Fitting a minibinder to a winged helix-turn-helix regulator

The surface this binder covers is a mostly helical patch of leucine, valine, alanine and other nonpolar side chains, accompanied by arginines and a few other polar residues. It belongs to a winged helix-turn-helix transcriptional regulator from an unclassified Nakamurella.

Target sequence: MNPAEWISGDEGAVWVAYQRGSQLLERVIDQHLRESADLSHPEFEILSRLAAAPDGRLRMGALAALLVSPKTRLNYQINQLVARGLVTREPHPTDRRGLNTVITGEGTRVFLLAVPGLVQTVRAHVFGILTPGERSSLHTIMARIADNIDPGACL

Starting minibinder, 64 residues: SDEFKKELKELRKEAEEFFKKNGISKHLQRIFSNAFKAASKAKDKKEAVKILREALKKFKKAYQ

Backbone model:
């Protein structure tokens, strides 16, 4: 799709900058994680949410909501992590129909050792080049967009 | 086994002081908190402490 086919003026310029910036950032993050931890960016985010969860456990539905991800794609990514021994699936203790996705000790190790390099990468490419005001504006803008699309997400 | 319990508590305190001083996100603070909690229950406490010490050291270096 050619951006020049959009409504002219600042809206088109903003959209193109957003698309290009976000795509390049995703590529840099994914490449770093693959080289340093043998993880895709989505796999890192799954481990991040599990590592932050009580006892390292989340149901598929909760994980999908936190990651803003279709369950089908998420299920595929979890299977890849299971094959590497980084997560497991366990019956939910109070809901026999539900399964928990659970980070393993090895998953915790891989994740924790990957965090410092990712932080450095994000600082180098995003926060190291933005003013405090720009960081605040970015936060406000993206939060407003997210709240408009999904007003219950912040619960 | 229990000799690492004291080391783990001191490492956790070191991490918490660093996180507070440097404005580390609540998300990352929760991840480390959960990892320290899991380490206190780990089968191999020596290995768990070693991993957390290495991660914290690298984390501090990344935030210079």
């Amino acid at each position: 799709m050619n951006p020049a086919e959009w409504i002219s003026g600042d809206e088109g310029a903003v959209w193109v900058a957003y698309q290009r910036g976000s795509q390049l950032l995703e590529r840099v993050i994914d490449q770093h994680l693959r080289e340093s931890a043998d993880l895709s960016h989505p796999e890192f985010e799954i481990l991040s949410r599990l590592a932050a969860a009580p006892d390292g456990r989340l149901r598929m539905g909760a994980l999908a909501a936190l990651l803003v991800s279709p369950k089908t794609r998420l299920n595929y990514q979890i299977n890849q992590l299971v094959a590497r021994g980084l997560v497991t699936r366990e019956p939910h203790p109070t809901d026999r129909r539900g399964l928990n996705t659970v980070i393993t000790g090895e998953g915790t190790r891989v994740f924790l050792l990957a965090v410092p390099g990712l932080v450095q990468t994000v600082r180098a490419h995003v926060f190291g080049i933005l003013t405090p005001g720009e960081r605040s504006s970015l936060h406000t803008i993206m939060a407003r967009i997210a709240d408009n699309i999904d007003p219950g997400a912040c619960l | 086994s229990d000799e690492f319990k004291k080391e783990l508590k001191e490492l956790r305190k070191e991490a918490e002081e660093f996180f507070k001083k440097n404005g580390i996100s609540k998300h990352l603070q929760r991840i480390f908190s959960n990892a320290f909690k899991a380490a206190s229950k780990a089968k191999d406490k020596k290995e768990a402490v070693k991993i957390l010490r290495e991660a914290l050291k690298k984390f501090k270096k990344a935030y210079q």

Every structure and binding effect described here is computed, not measured.

The binder's second helix lies against target residues including Ser48, Ala52 and Phe111, while its third follows the target from Arg109 to Arg123. Each variant is made from the best design so far and compared with it, and only improvements are carried forward.

Q: Is binding better after E54D, or not?

A: Not better; it is predicted to be unchanged. The binder's Glu54, in helix 3, rests against target Leu113, which the shorter aspartate only grazes. That contact seems to contribute little.

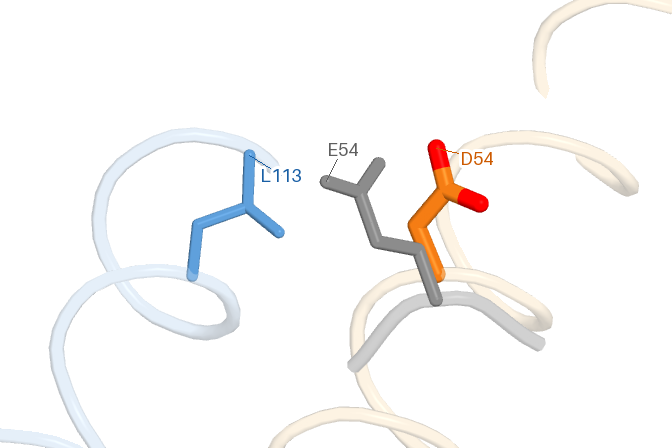
E54D beside target Leu113, with the old side chain gray, the new one orange and target residues blue. Throughout, dashed lines are the polar contacts of just the one model drawn; only those that persist from model to model count as bonds in the text.

Q: Were the binder to carry H27R+K58Q, how would it fare?

A: Likely on par with the starting design. In helix 2, Arg27 keeps histidine's hydrogen bond to target Ser48 and reaches target Ala52, but brings a positive charge near the target's Arg49, perhaps cancelling any gain. In helix 3, Gln58 meets target Pro116 as lysine does.

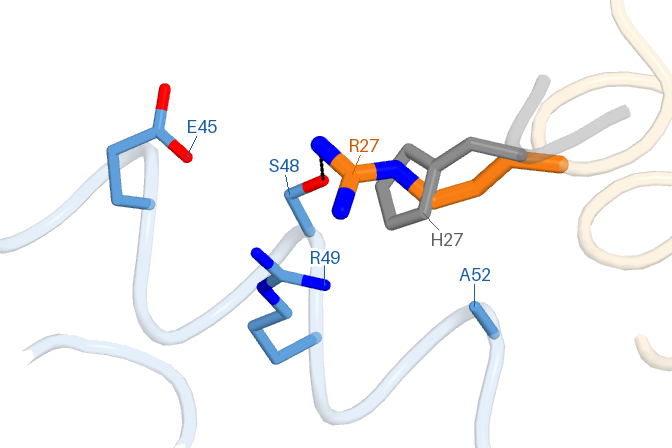
H27R among target Glu45, Ser48, Arg49 and Ala52.

Q: Should R30I+Y63H go into the affinity-maturation round?

A: It is optional; predicted binding seems unaffected. The binder's Ile30 takes over arginine's contact with target Ala52. Its His63 gives up tyrosine's contact with target Val119 and the backbone hydrogen bond to target Arg123, so these appear dispensable here.

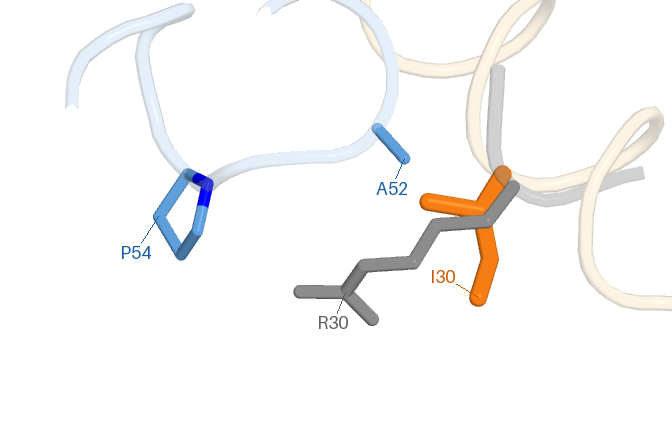
R30I near target Ala52 and Pro54.

Q: What does A35K+E54V do to the interaction?

A: It is predicted to loosen it greatly, leaving no reliable bound arrangement. The binder's Ala35 originally skims target Thr108 and Leu112, and its Glu54 touches target Leu113. A long, charged lysine may not fit where alanine sits, though the valine could also contribute.

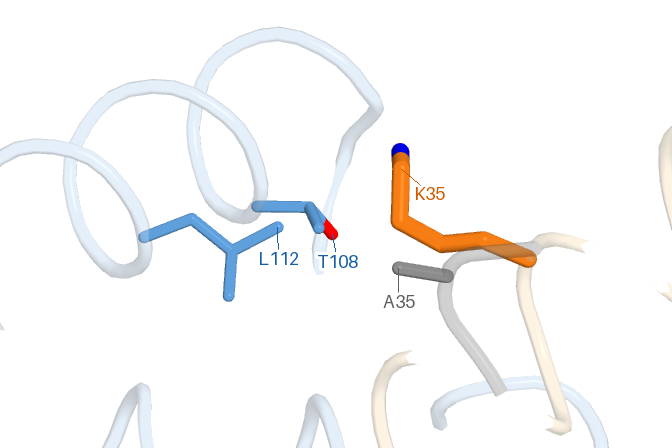
A35K with target Thr108 and Leu112.

Q: What consequence does L52K have for binding?

A: Modelled binding becomes much weaker, and the binder cannot be placed with confidence. Its Leu52, in helix 3, only brushes target Leu112, so direct contact hardly explains the loss. The leucine may support the binder's own core, where a charge would be costly.

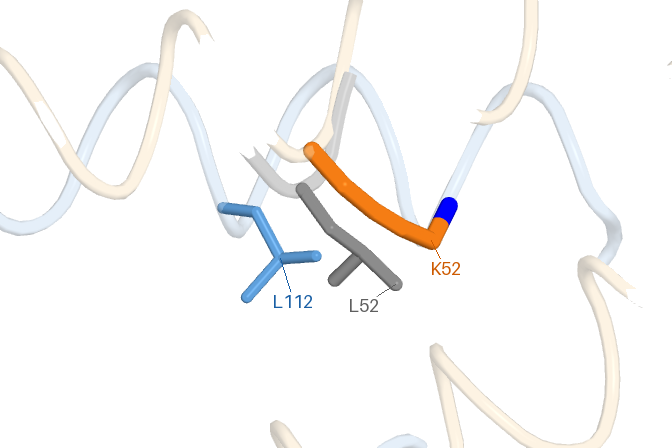
L52K next to target Leu112.

Q: In which direction does I31K+A55V shift affinity?

A: Steeply downward, by prediction, with no dependable complex. The binder's Ile31 normally nestles among target Ser48, Ala51, Ala52 and Phe111, and its Ala55 meets target Leu112. Burying lysine in the largely nonpolar site around position 31 is a plausible cause, but neither change is tested alone.

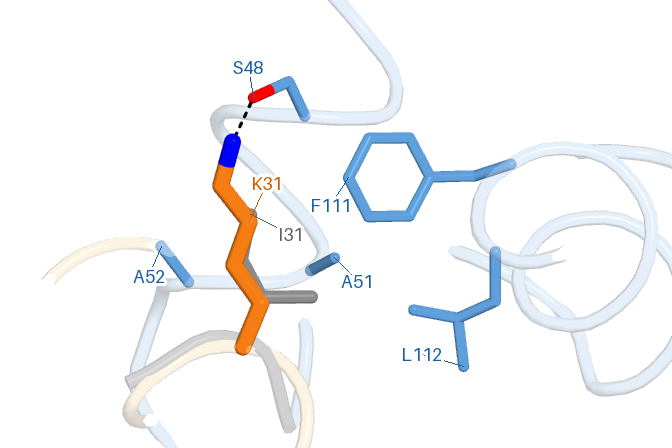
I31K amid target Ser48, Ala51, Ala52, Phe111 and Leu112.

Q: Is binding better after I51V+L52Q, or not?

A: No, it is predicted to be worse. Binder position 51 still touches target Arg109 and position 52 still grazes target Leu112, so the contacts offer no explanation. Together with L52K, the result suggests that position 52 prefers a nonpolar residue, although the smaller Val51 may share the blame.

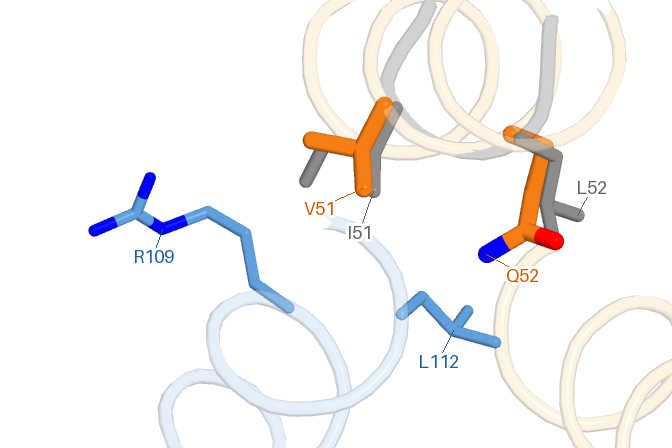
I51V+L52Q beside target Arg109 and Leu112.

Q: Were the binder to carry E54S+F59R, how would it fare?

A: Likely far worse than the best design so far, and its position on the target becomes uncertain. The binder's Phe59 ordinarily covers target Val115 and Pro116, which offer arginine's charge no partner. That seems a likelier cause than disturbing the contact between binder Glu54 and target Leu113.

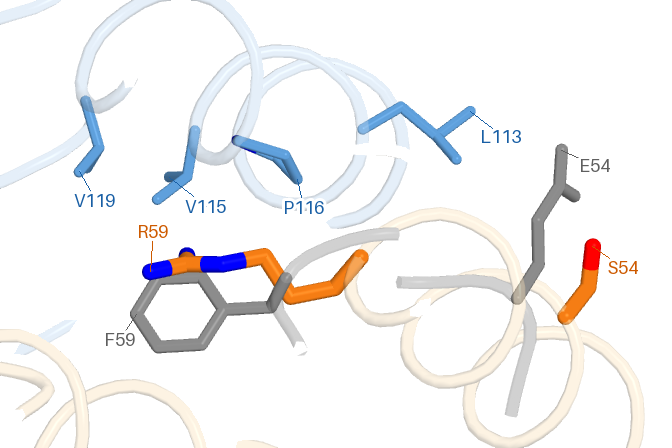
E54S+F59R with target Leu113, Val115, Pro116 and Val119.

Q: Should A55I go into the affinity-maturation round?

A: Yes; it boosts predicted binding greatly and is carried forward. In helix 3, Ala55 reaches only target Leu112, whereas isoleucine spans the target's Arg109, Leu112 and Leu113. The larger hydrocarbon probably fills space that alanine leaves empty, shielding the leucines from water.

The neighbors adjust too. Binder Ile31 and Phe59 now reach target Leu112, and binder Leu28 meets target Val115, while binder Glu54 and Lys58 let go of target Leu113 and Pro116, respectively.

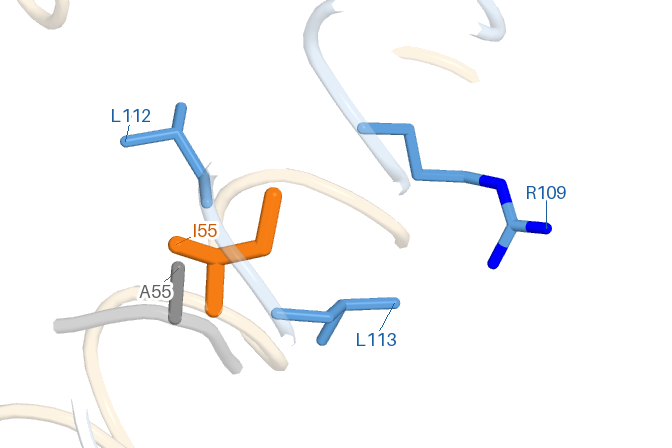
A55I with target Arg109, Leu112 and Leu113.

Q: What does I31M+A35W do to the interaction?

A: It loosens the modelled interaction severely, and no trustworthy complex emerges. Beforehand, binder Ile31 sits against target Ala51, Ala52, Phe111 and Leu112, with binder Ala35 just reaching target Thr108 and Leu112. Both replacements are hydrophobic, so the trouble may be shape: a longer chain and a bulky ring could push helix 2 away.

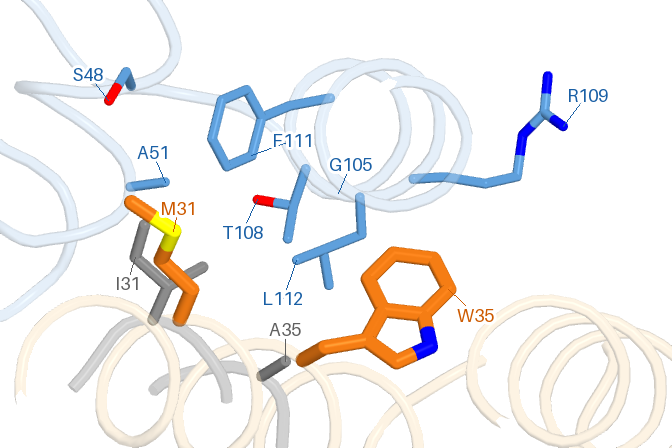
I31M+A35W among target residues including Ala51, Thr108, Phe111 and Leu112.

Q: What consequence does L28F+F32L+F59H have for binding?

A: Binding is expected to become much weaker. The binder's Phe28 keeps target Val115 and adds target Leu112, but binder positions 32 and 59 both lose that leucine. His59 stays on target Val115 and Pro116 with a smaller, more polar ring. Poorer coverage of this nonpolar patch may be responsible.

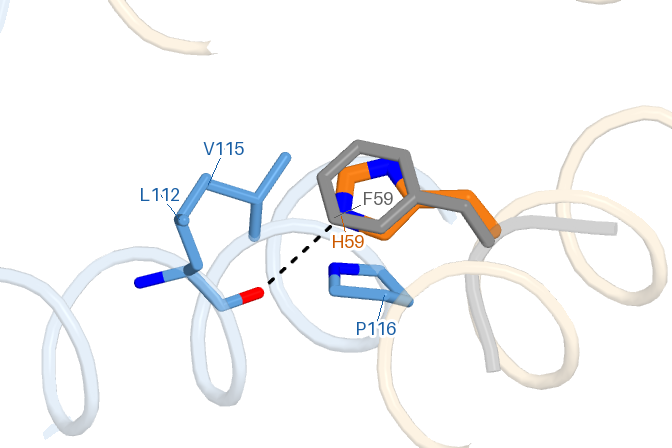
F59H against target Leu112, Val115 and Pro116.

Q: In which direction does A62V+Y63F shift affinity?

A: Upward; predicted affinity rises, and both changes join A55I. At the end of helix 3, Val62 retains alanine's contact with target Pro116 and backbone hydrogen bond to target Arg123, while adding the target's Val119 and Gln120. Binder Phe63 settles onto Val119, which tyrosine by now only grazes. Either change, or both, may improve the nonpolar fit.

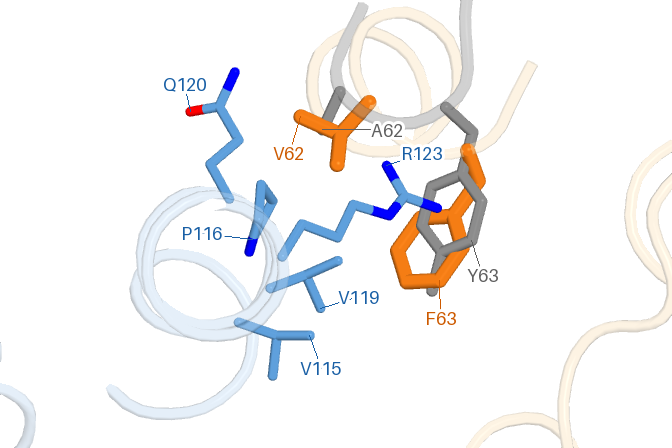
A62V+Y63F near target Val115, Pro116, Val119, Gln120 and Arg123.

Q: Is binding better after R30F+I51Q+V62L, or not?

A: No, it is computed to be far worse. Binder Phe30 extends from target Ala52 to Ala53, binder Gln51 adds a hydrogen bond to target Arg109, and binder Leu62 keeps valine's partners. The losses lie elsewhere: the binder's His27 and Asn34 lose hydrogen bonds to target Ser48 and Ala51, and its Leu28 leaves target Val115. Helix 2 may be sitting less well despite the local gains.

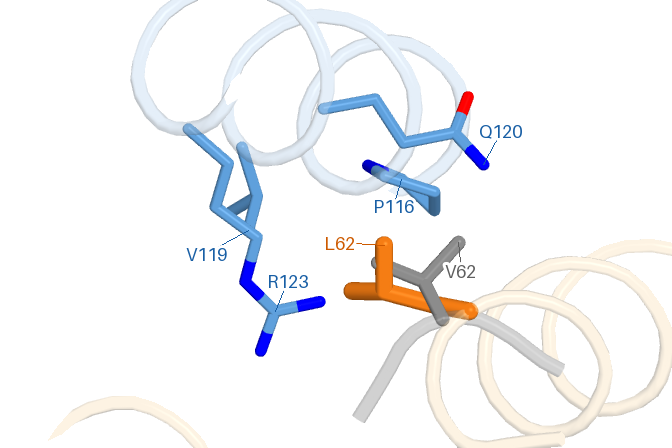
V62L with target Pro116, Val119, Gln120 and Arg123.

Q: Were the binder to carry R30D+A35G+I55P, how would it fare?

A: Likely far worse than the best design so far. Binder position 30 loses target Ala52, and position 35 no longer skims the surface. Binder Pro55 still touches target Leu112 and Leu113, but proline and glycine both tend to destabilize helices. Distortion could explain why binder Val62 also loses target Val119 and Arg123.

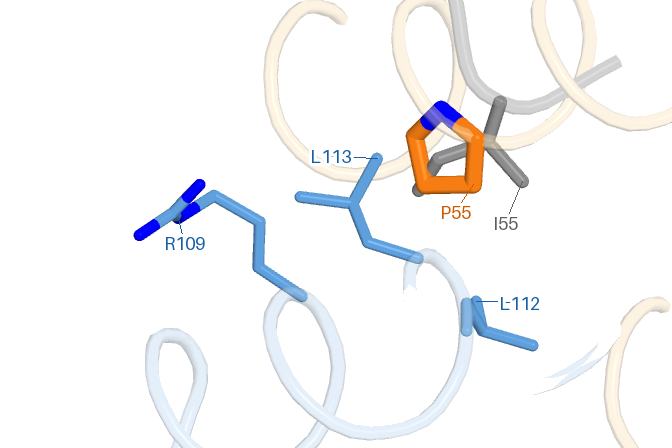
I55P beside target Arg109, Leu112 and Leu113.

Q: Should I31F+N34A+V62W go into the affinity-maturation round?

A: No; it badly undermines predicted binding, leaving no credible placement. Alanine cannot make the side-chain hydrogen bonds that binder Asn34 offers the backbone of target Ala51 and Ala53. The large rings may also crowd the sites near target Phe111 and Pro116, though these effects cannot be separated.

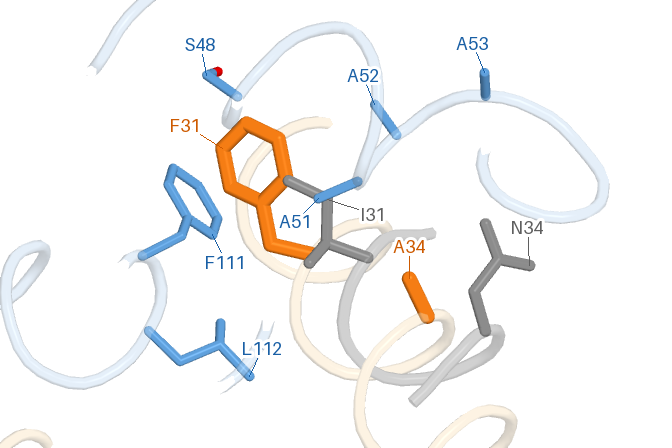
I31F+N34A among target Ser48, Ala51, Ala52, Ala53, Phe111 and Leu112.

Q: What does F19L+I31V+F59W do to the interaction?

A: It tightens the predicted interaction, and all three changes are kept. Binder Trp59 covers target Leu112, Val115 and Pro116 as phenylalanine does, and adds a hydrogen bond to the Leu112 backbone, something its ring NH makes possible. The smaller binder Val31 keeps isoleucine's partners, while position 19, in helix 1, stays off the interface. The new bond is an appealing explanation, but no variant isolates it.

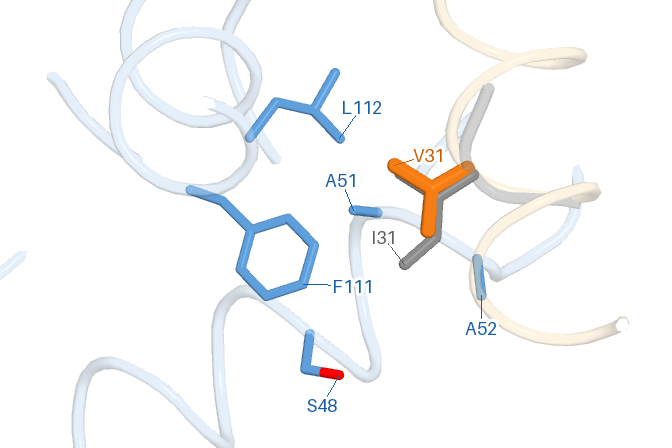
I31V amid target Ser48, Ala51, Ala52, Phe111 and Leu112.

Q: What consequence does D2M+L28M+R30K have for binding?

A: None of note; computed binding is about the same. Binder position 2 has no lasting target contact either way. Binder Met28 keeps target Phe111 but loses Val115, and binder Lys30 leans on target Ala52 more than arginine does, possibly an even trade.

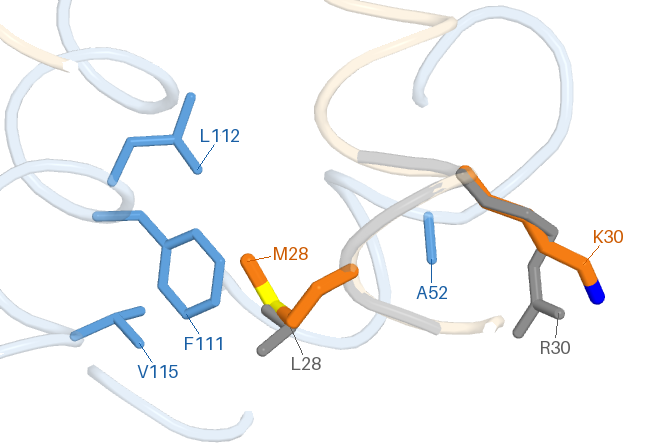
L28M+R30K near target Ala52, Phe111, Leu112 and Val115.

Q: In which direction does V62I shift affinity?

A: Neither; predicted affinity stays about level. Isoleucine at binder position 62 touches target Pro116 and Gln120 just as valine does, so its extra carbon seems to add nothing.

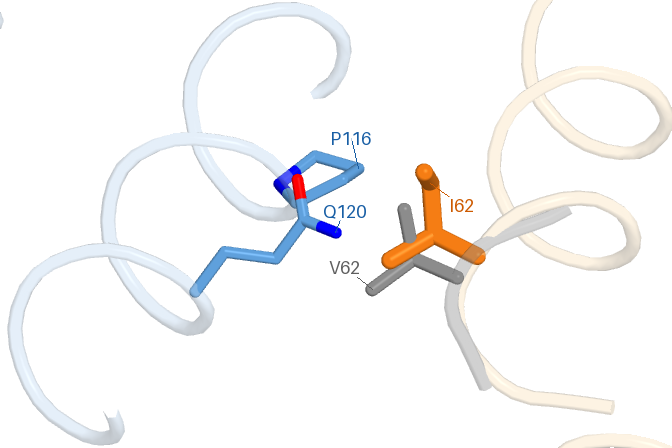
V62I beside target Pro116 and Gln120.

The best design overall carries F19L+I31V+A55I+F59W+A62V+Y63F and is predicted to bind far better than the start.

Final sequence: SDEFKKELKELRKEAEEFLKKNGISKHLQRVFSNAFKAASKAKDKKEAVKILREILKKWKKVFQ

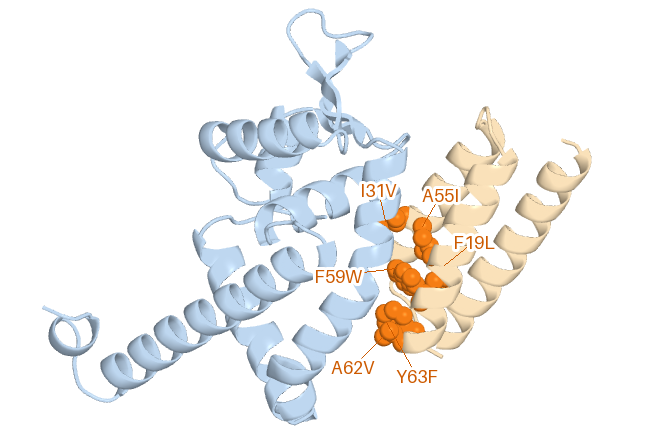
The final complex, with the target pale blue, the binder pale orange and side chains that differ from the start as orange spheres.

The predictions favor a binder that covers the target's nonpolar stretch from Phe111 to Val119 with closely fitted hydrophobic side chains. The clearest preference is isoleucine at binder position 55, against target Arg109, Leu112 and Leu113. With less certainty, since the changes come in groups, they favor a large aromatic at binder position 59, valine or isoleucine at 31 and 62, and phenylalanine at 32 and 63. Around that center, the binder's His27 hydrogen-bonds to target Ser48, its Asn34 holds the target backbone, and its Lys37 forms a salt bridge with target Asp55.

The same predictions argue against charge at binder positions 31 and 59, extra bulk at 31 and 35, polar replacements for Leu52, and helix-breaking residues in the contacting helices. Added contacts seem worthwhile only when both helices stay well seated on the target.